Researcher: The target is a DUF5678 domain-containing protein from a Chloroflexota bacterium: MLTVTLKPDMAEQINQMANSNQATAEDFVDSILRQHVRAFRREKIRAESNAFEEQKQSLLDQYRGEYVAVHEGKVIDHDPSLRALHLRVFAKLGHTPVLLKKVTDEPDRVLVFRSPKIVRNGA

The starting binder is a nanobody, numbered sequentially rather than by an antibody scheme: QVQLQQSGGGLVQAGGSLRLSCAASGRTSSIYAIGWFRQAPGKEREFVGGIFWQSGVITYADSVRGRFTISRDDAKATVYLQMNSLKPEDTAVYYCATDNVPNFWFDPDDFEIWGQGTQVTVSS

The two are predicted to dock like this:
């Protein structure tokens, strides 16, 4: 459990903002922090994706057809099986955002924005 | 665009079993993860178990590990939650949800698409 203490002037402003939004101070602060944590996670994965692309030729030379795990700009693990890689990375790093990506020379598709969709068969 | 339709649920005696289903429909896309969550009255939604779609990795909350099993039918785009050895504290509304952000965890606040919910009541 992490507990933090706000300075009095910030605490007063938070209380006023929370009341204006018909929320408790706790719920208001929690919402703001969750938004920031989500943005941080998205940016981390974007940075890892950029690092993957910057070293892509080297990765093709070493790992063509395998999956790599990219963390802090470096390949920290690889495997032909995405499942095996996923399990090892989760066991080692827990919930830390890590990019898992297949090393292939096929160009990435241009995606405007990815939304959840499900492929249906045999319907 | 994507919809989740739940089925199953109901009233069962302690020690009994139920199977919940979560069928996805709508536009085709790559689903990153499907999770099961539950919410008892007056409490926040909590994670029960989930599956990462592409890797096939399944994970469970500690409170249900060993009693609940997740499986899927790719042809029907359906995920199942088999609940065995049910306890009164498992009483809740159960939801399935899908996530559109790559991650290794199941935070209910990150999920965008939710099923309608199904009541599970376990009597003592």

What is the site like?

Modeller: One helical stretch of the target carries Arg34, Arg38, Arg41, Arg42 and Ile45, and another carries Leu82, Arg83, His86 and Phe90. Loops add His95, Pro97, Leu111 and Phe113. All structures and outcomes here are computed rather than measured, and real binding may differ.

Researcher: The first trial is Gln54Glu + Val101Gln + Asp109Glu, in CDR2 and CDR3. Would the binder hold the target more firmly?

Modeller: Yes, it is predicted to hold more firmly than the start, which has no reliable placement. Binder Glu54 lies against target Leu82 and Arg120, binder Gln101 grazes the surface, and binder Glu109 forms a salt bridge with target Arg38. Glutamates plausibly suit these arginines, though no swap can be credited alone. This becomes the current lead.

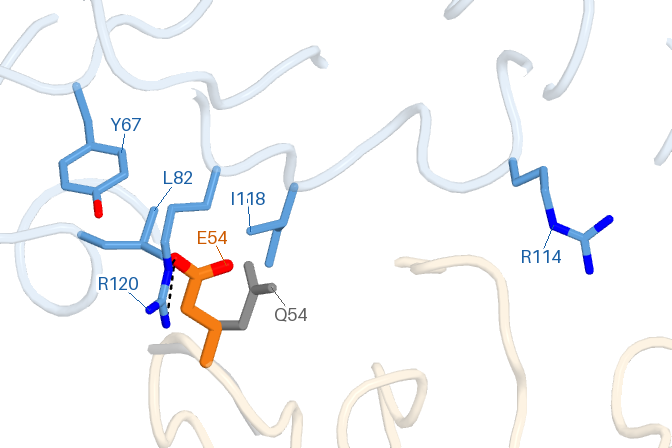
Gln54Glu near target Tyr67, Leu82 and Arg120, with the old side chain gray, the new one orange and target residues blue. Throughout, dashed lines are the polar contacts of just the one model drawn; the text follows the consensus of the predictions, so the two can differ.

Researcher: Next is Trp53Ile + Ser55Ala + Phe104Met, in the same loops. Binder Trp53 has no stable contact, Ser55 touches target Leu82 and hydrogen-bonds to His86, and Phe104 meets target His86 and Val89. A gain or a loss?

Modeller: A predicted gain, so all three carry forward. Binder Ile53 reaches target Phe113, and Ala55 rests on target Leu82 and His86 without the hydrogen bond. Binder Met104 nestles among target His86, Val89, Phe90, Val98 and Leu100. Flexible methionine may fit that largely hydrophobic patch better, but the whole pose also changes.

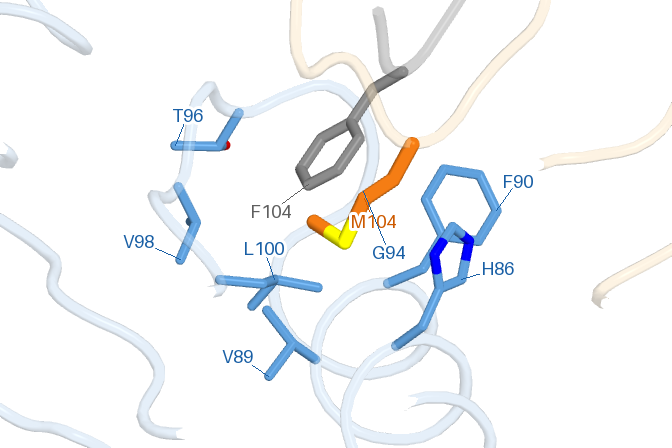
Phe104Met among target His86, Val89, Phe90, Val98 and Leu100.

Researcher: Take Ile53Trp + Ala55Ile + Trp105Phe. This replaces two of those new residues and CDR3's Trp105, which spans target Arg41, Phe90, His95, Thr96 and Pro97. What does it do to affinity?

Modeller: It lowers predicted affinity sharply, leaving no dependable pose. Added bulk in CDR2 could crowd the target, or the smaller ring could leave a gap.

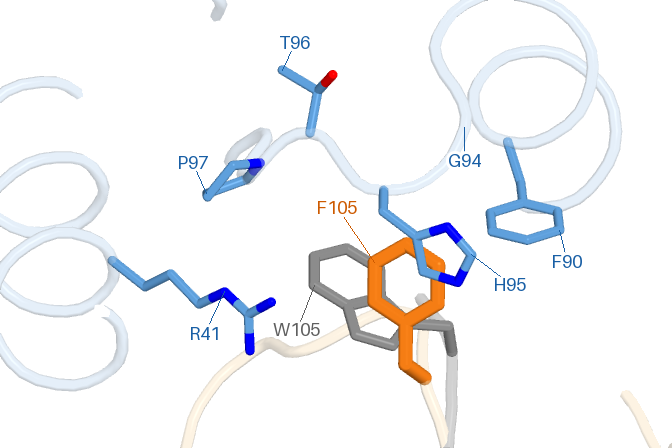
Trp105Phe laid onto the earlier pose, beside target Arg41, Phe90, His95 and Pro97.

Researcher: Binder Ile34 in CDR1 touches target Phe113. Is the binder worse after Ile34Val than the current lead?

Modeller: Yes, it is expected to bind worse. Valine makes no lasting contact with the target, probably because it is a carbon too short to reach the ring well.

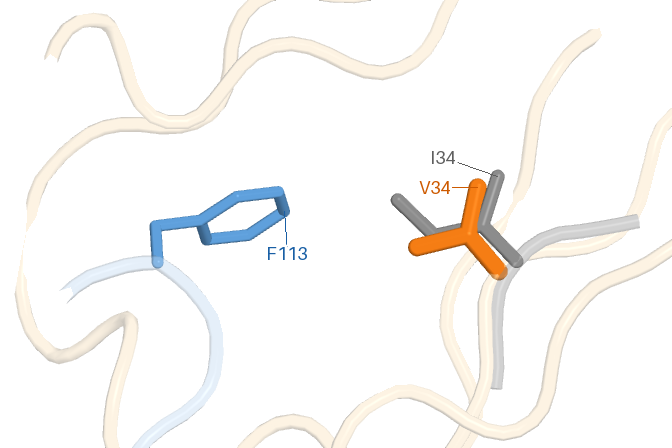
Ile34Val beside target Phe113.

Researcher: Binder Ile53 also leans on target Phe113. Rank Ile53Leu against the current lead: which binds more strongly?

Modeller: Neither; they look equivalent in the prediction, and Ile53 stays. Leucine keeps target Phe113 and adds Val112, while binder Gln101 loses its contact with target Arg42. Either of these similarly sized hydrophobic residues seems to serve.

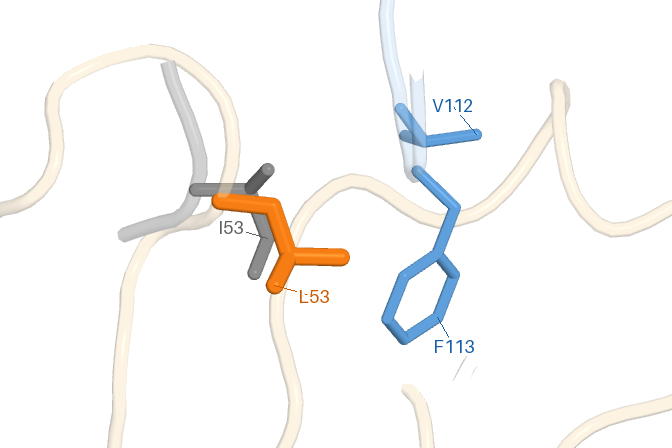
Ile53Leu beside target Val112 and Phe113.

Researcher: Now Ile34Phe + Phe52Tyr + Ala55Gly. Binder Ile34 meets target Phe113, CDR2's Phe52 touches target His86, and Ala55 sits on target Leu82 and His86. Would the hold be firmer?

Modeller: No, the modelled hold is much weaker, and the placement becomes uncertain. The new ring or hydroxyl may not fit, while glycine removes a contacting methyl group and could loosen the loop.

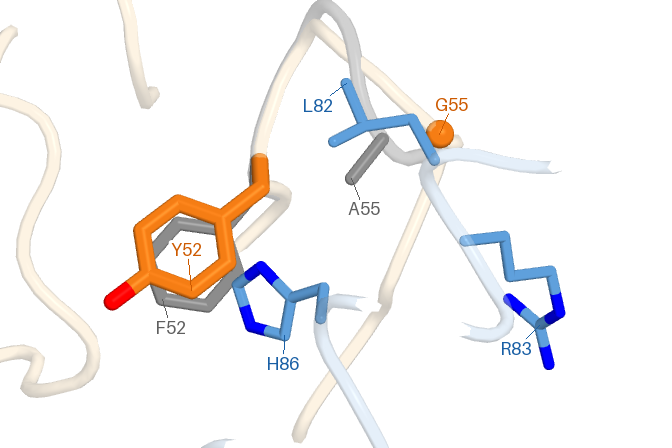
Ala55Gly and Phe52Tyr laid onto the earlier pose, near target Leu82, Arg83 and His86.

Researcher: Binder Asn100 in CDR3 has no regular partner on the target. Is Asn100Asp a gain or a loss, in your view?

Modeller: Seemingly neither; a predicted wash, so the current lead stands. Aspartate finds no partner either. Elsewhere, binder Asp107 gains a hydrogen bond to target His95, and binder Glu109 and Glu112 pair with target Arg34 and Arg38, respectively. The contacts don't explain why this brings no benefit.

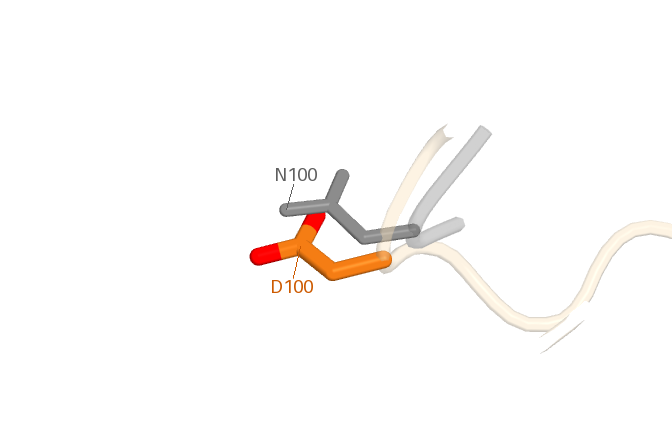
Asn100Asp, with no target residue close enough to draw.

Researcher: Consider Ile53Phe + Glu54Asp + Val57Arg, all in CDR2. Binder Ile53 meets target Phe113, Glu54 hydrogen-bonds to target Tyr67 and touches Leu82, and Val57 rests on target Arg83, His86 and Leu87. What happens to affinity?

Modeller: Computed affinity falls steeply, with no trustworthy placement. The new arginine may be repelled by target Arg83, aspartate may fall short of target Tyr67, and phenylalanine may be too bulky.

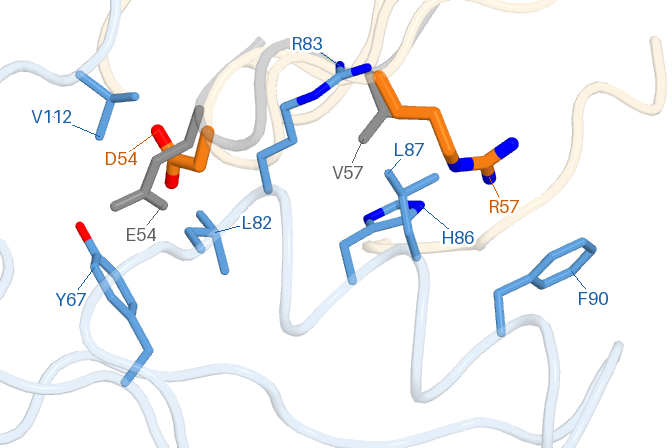
Glu54Asp and Val57Arg laid onto the earlier pose, near target Tyr67, Leu82, Arg83, His86 and Leu87.

Researcher: Then comes Phe52Leu + Gly56Trp + Asp110Tyr. Binder Phe52 touches target His86, the Gly56 backbone hydrogen-bonds to target Arg83, and CDR3's Asp110 forms a salt bridge with target Arg41. Is this a worse binder?

Modeller: Yes, it is predicted to bind far worse, and its contacts cannot be read reliably. Tyrosine removes the charge facing target Arg41, and tryptophan may lack room where glycine sits, but the effects cannot be separated.

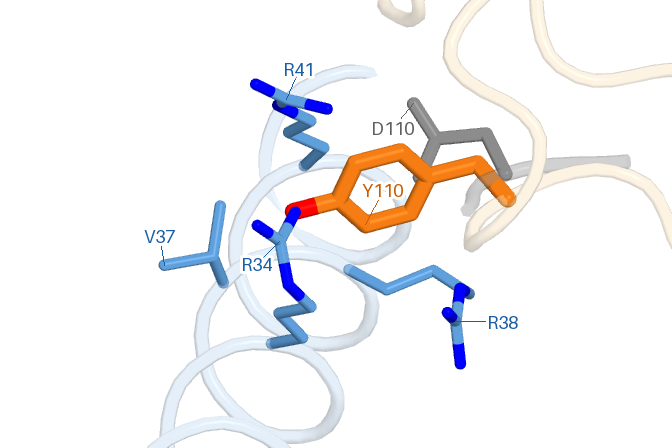
Asp110Tyr laid onto the earlier pose, near target Arg34, Arg38 and Arg41.

Researcher: Take Gly56Gln + Trp105Thr + Glu109Gln. Binder Gly56 bonds to target Arg83, Trp105 covers the patch around target Phe90 and Pro97, and Glu109 touches target Arg34 and makes a backbone hydrogen bond to Arg38. Which binds more strongly, this or the current lead?

Modeller: The current lead, by a wide predicted margin; the variant finds no convincing pose. Threonine probably cannot cover what tryptophan does, and the Glu109Gln swap removes an acid beside the target's arginines.

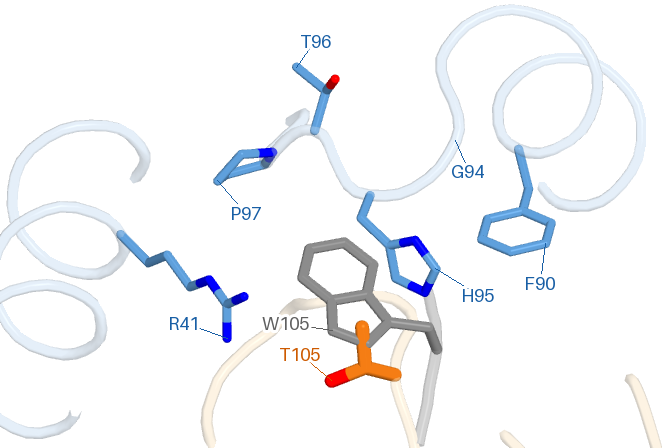
Trp105Thr laid onto the earlier pose, beside target Arg41, Phe90, His95 and Pro97.

Researcher: Next is Val57Ile + Asn100Asp + Asn103His. Binder Val57 lies on target Arg83, His86 and Leu87, while neither CDR3 asparagine has a consistent partner. Would the binder hold on more firmly?

Modeller: Yes, more firmly in the prediction, and this becomes the current lead. Binder Ile57 keeps the same neighbours, perhaps filling the space better, and His103 only brushes target His86. Binder Asp100 and Asp99 now form salt bridges with target Arg42, and Glu109 with target Arg34. Since Asn100Asp alone is neutral, the gain likely needs at least one of the other swaps.

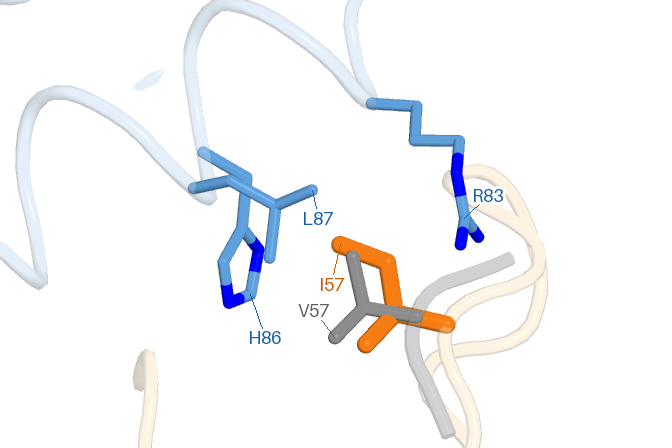
Val57Ile against target Arg83, His86 and Leu87.

Researcher: What about Tyr32Leu + Phe52Leu + Asp110Glu? CDR1's Tyr32 skims target His86 and Leu100, binder Phe52 touches target His86, and binder Asp110 pairs with target Arg41. Gain or loss?

Modeller: A large predicted loss, without a credible pose. Glutamate keeps the charge, so its extra length or the removal of the aromatic rings may be responsible. Both trials containing Phe52Leu fare badly, but both also change Asp110.

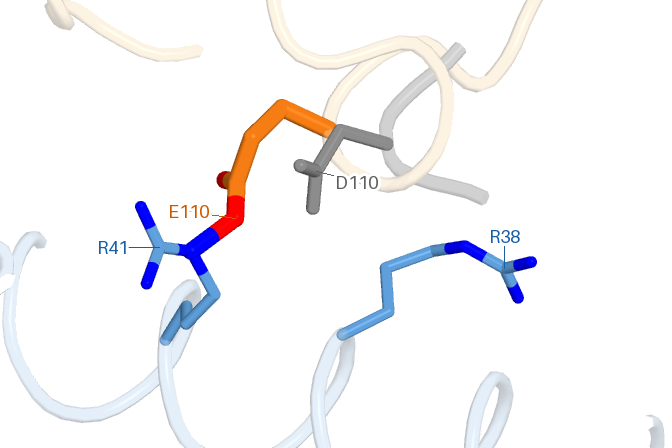
Asp110Glu near target Arg38 and Arg41.

Researcher: Now Gln101Lys + Glu109Pro + Asp110Gln, in CDR3. Binder Gln101 touches target Arg42, Glu109 pairs with target Arg34 and Arg41 and bonds through its backbone to Arg38, and Asp110 pairs with target Arg41. What does this do to affinity?

Modeller: It greatly lowers expected affinity, and the pose is unresolved. Removing two acids and adding a lysine probably suits this positive helix poorly, and proline may distort the loop.

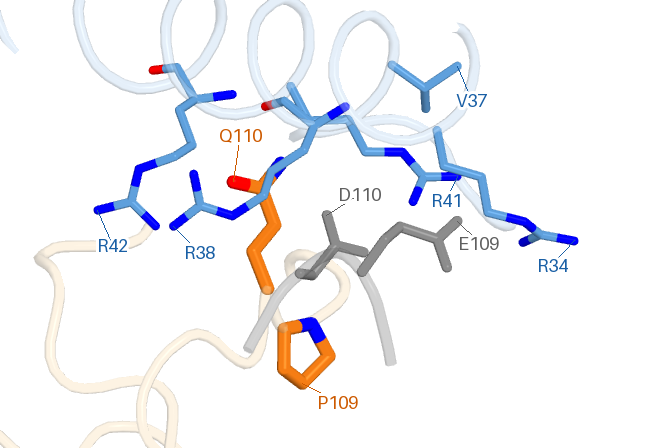
Glu109Pro and Asp110Gln laid onto the earlier pose, near target Arg34, Arg38, Arg41 and Arg42.

Researcher: Binder Gly26 in CDR1 makes no sustained target contact. Is the binder worse after Gly26Asn?

Modeller: No, it is predicted to bind better, and the swap is kept. Asn26 has no partner either, so its own contacts don't explain the gain. Elsewhere, binder Ser30 now touches target Leu111 and hydrogen-bonds to its backbone, Gln101 reaches target Ile45, and Glu109 loses its backbone bond to target Arg38. The effect may be indirect, through the shape of CDR1.

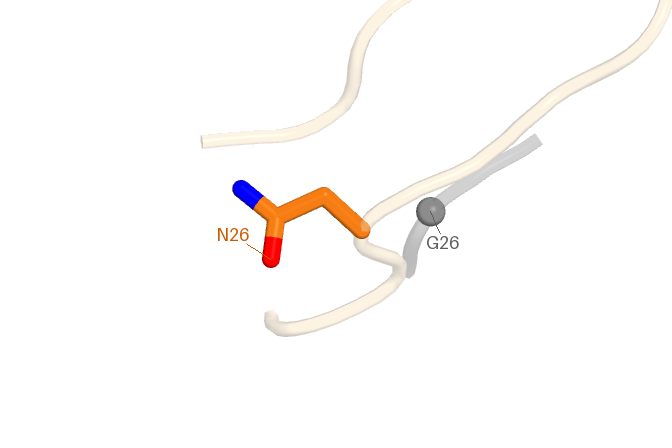
Gly26Asn, with no target residue near enough to show.

Researcher: Consider Ile58Ser + Trp105His + Asp110Glu. CDR2's Ile58 has no stable contact, binder Trp105 spans its patch from target Arg41 to Pro97, and binder Asp110 pairs with target Arg41 and makes a backbone bond to Arg38. How does it rank against the current lead?

Modeller: The current lead is computed to bind far more strongly. Binder Ser58 has no partner, and His105 retains only target His95. Binder Glu110 keeps just the salt bridge, while Glu109 loses its bridge to target Arg41 and regains the backbone bond to Arg38. Losing tryptophan's broad surface is a likely cause, though not isolated.

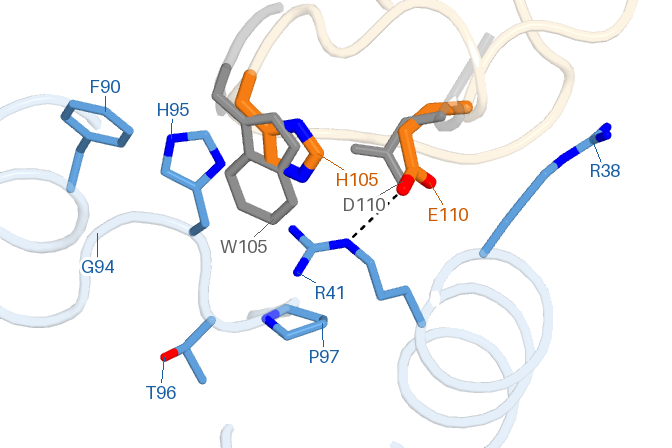
Trp105His and Asp110Glu near target Arg38, Arg41, Phe90, His95 and Pro97.

Researcher: Take Ile31Tyr + Ile34Val + Gln101Ile. Both CDR1 isoleucines touch target Phe113, and binder Gln101 meets target Arg42 and Ile45. Would the hold be firmer?

Modeller: No, it is predicted to be far weaker. Binder Tyr31 meets target Val112 instead, Val34 hardly reaches target Phe113, and Ile101 keeps only target Arg42. Binder Ser30 and Tyr32 stop resting on target Leu111, and Glu109 loses its bridge to target Arg41, though Glu112 gains one to target Arg42. Ile34Val hurts alone, so a looser grip around target Phe113 probably contributes.

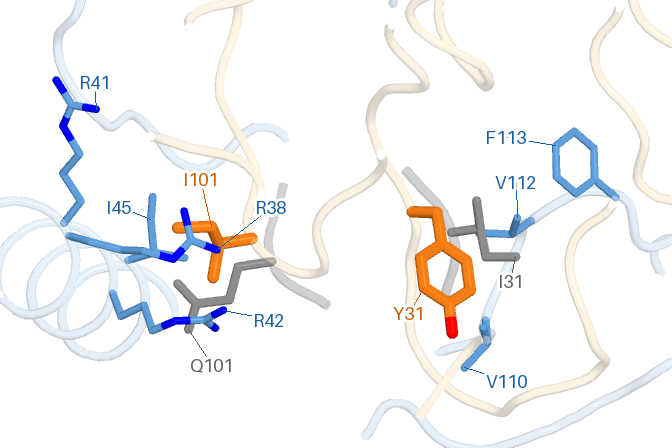
Gln101Ile and Ile31Tyr near target Arg42, Ile45, Val112 and Phe113.

Researcher: Which design is best overall?

Modeller: The one carrying Gly26Asn + Trp53Ile + Gln54Glu + Ser55Ala + Val57Ile + Asn100Asp + Val101Gln + Asn103His + Phe104Met + Asp109Glu: QVQLQQSGGGLVQAGGSLRLSCAASNRTSSIYAIGWFRQAPGKEREFVGGIFIEAGIITYADSVRGRFTISRDDAKATVYLQMNSLKPEDTAVYYCATDDQPHMWFDPEDFEIWGQGTQVTVSS

It is predicted to bind far better than the start, with moderate confidence in the interface.

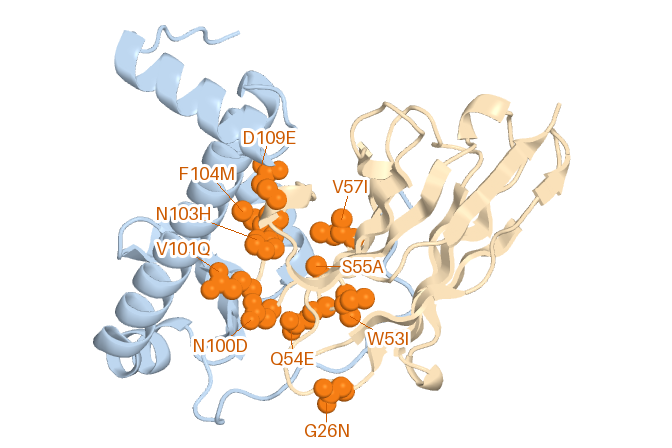
The whole final complex, target pale blue and binder pale orange, with side chains that differ from the start as orange spheres.

Researcher: So what does this target want from a binder?

Modeller: The predictions favor an acidic CDR3, with binder Asp99, Asp100, Asp107, Glu109, Asp110 and Glu112 facing the target's arginine-rich helix. Beside these, they favor flexible, hydrophobic Met104 and the broad ring of Trp105 on the patch around target Phe90.

Around target Phe113, they favor aliphatic side chains: isoleucine at binder positions 31 and 34, and isoleucine or leucine at 53. Along target Leu82 to Leu87, they favor the binder's aromatic Phe52, small Ala55 and Gly56, and hydrophobic Ile57, with Glu54 reaching target Tyr67.

They disfavor shortening binder Ile34. Variants that shrink Trp105, strip CDR3 acids, put positive charge near the target's arginines or add large side chains to CDR2 also fare badly, though those warnings rest on combined swaps.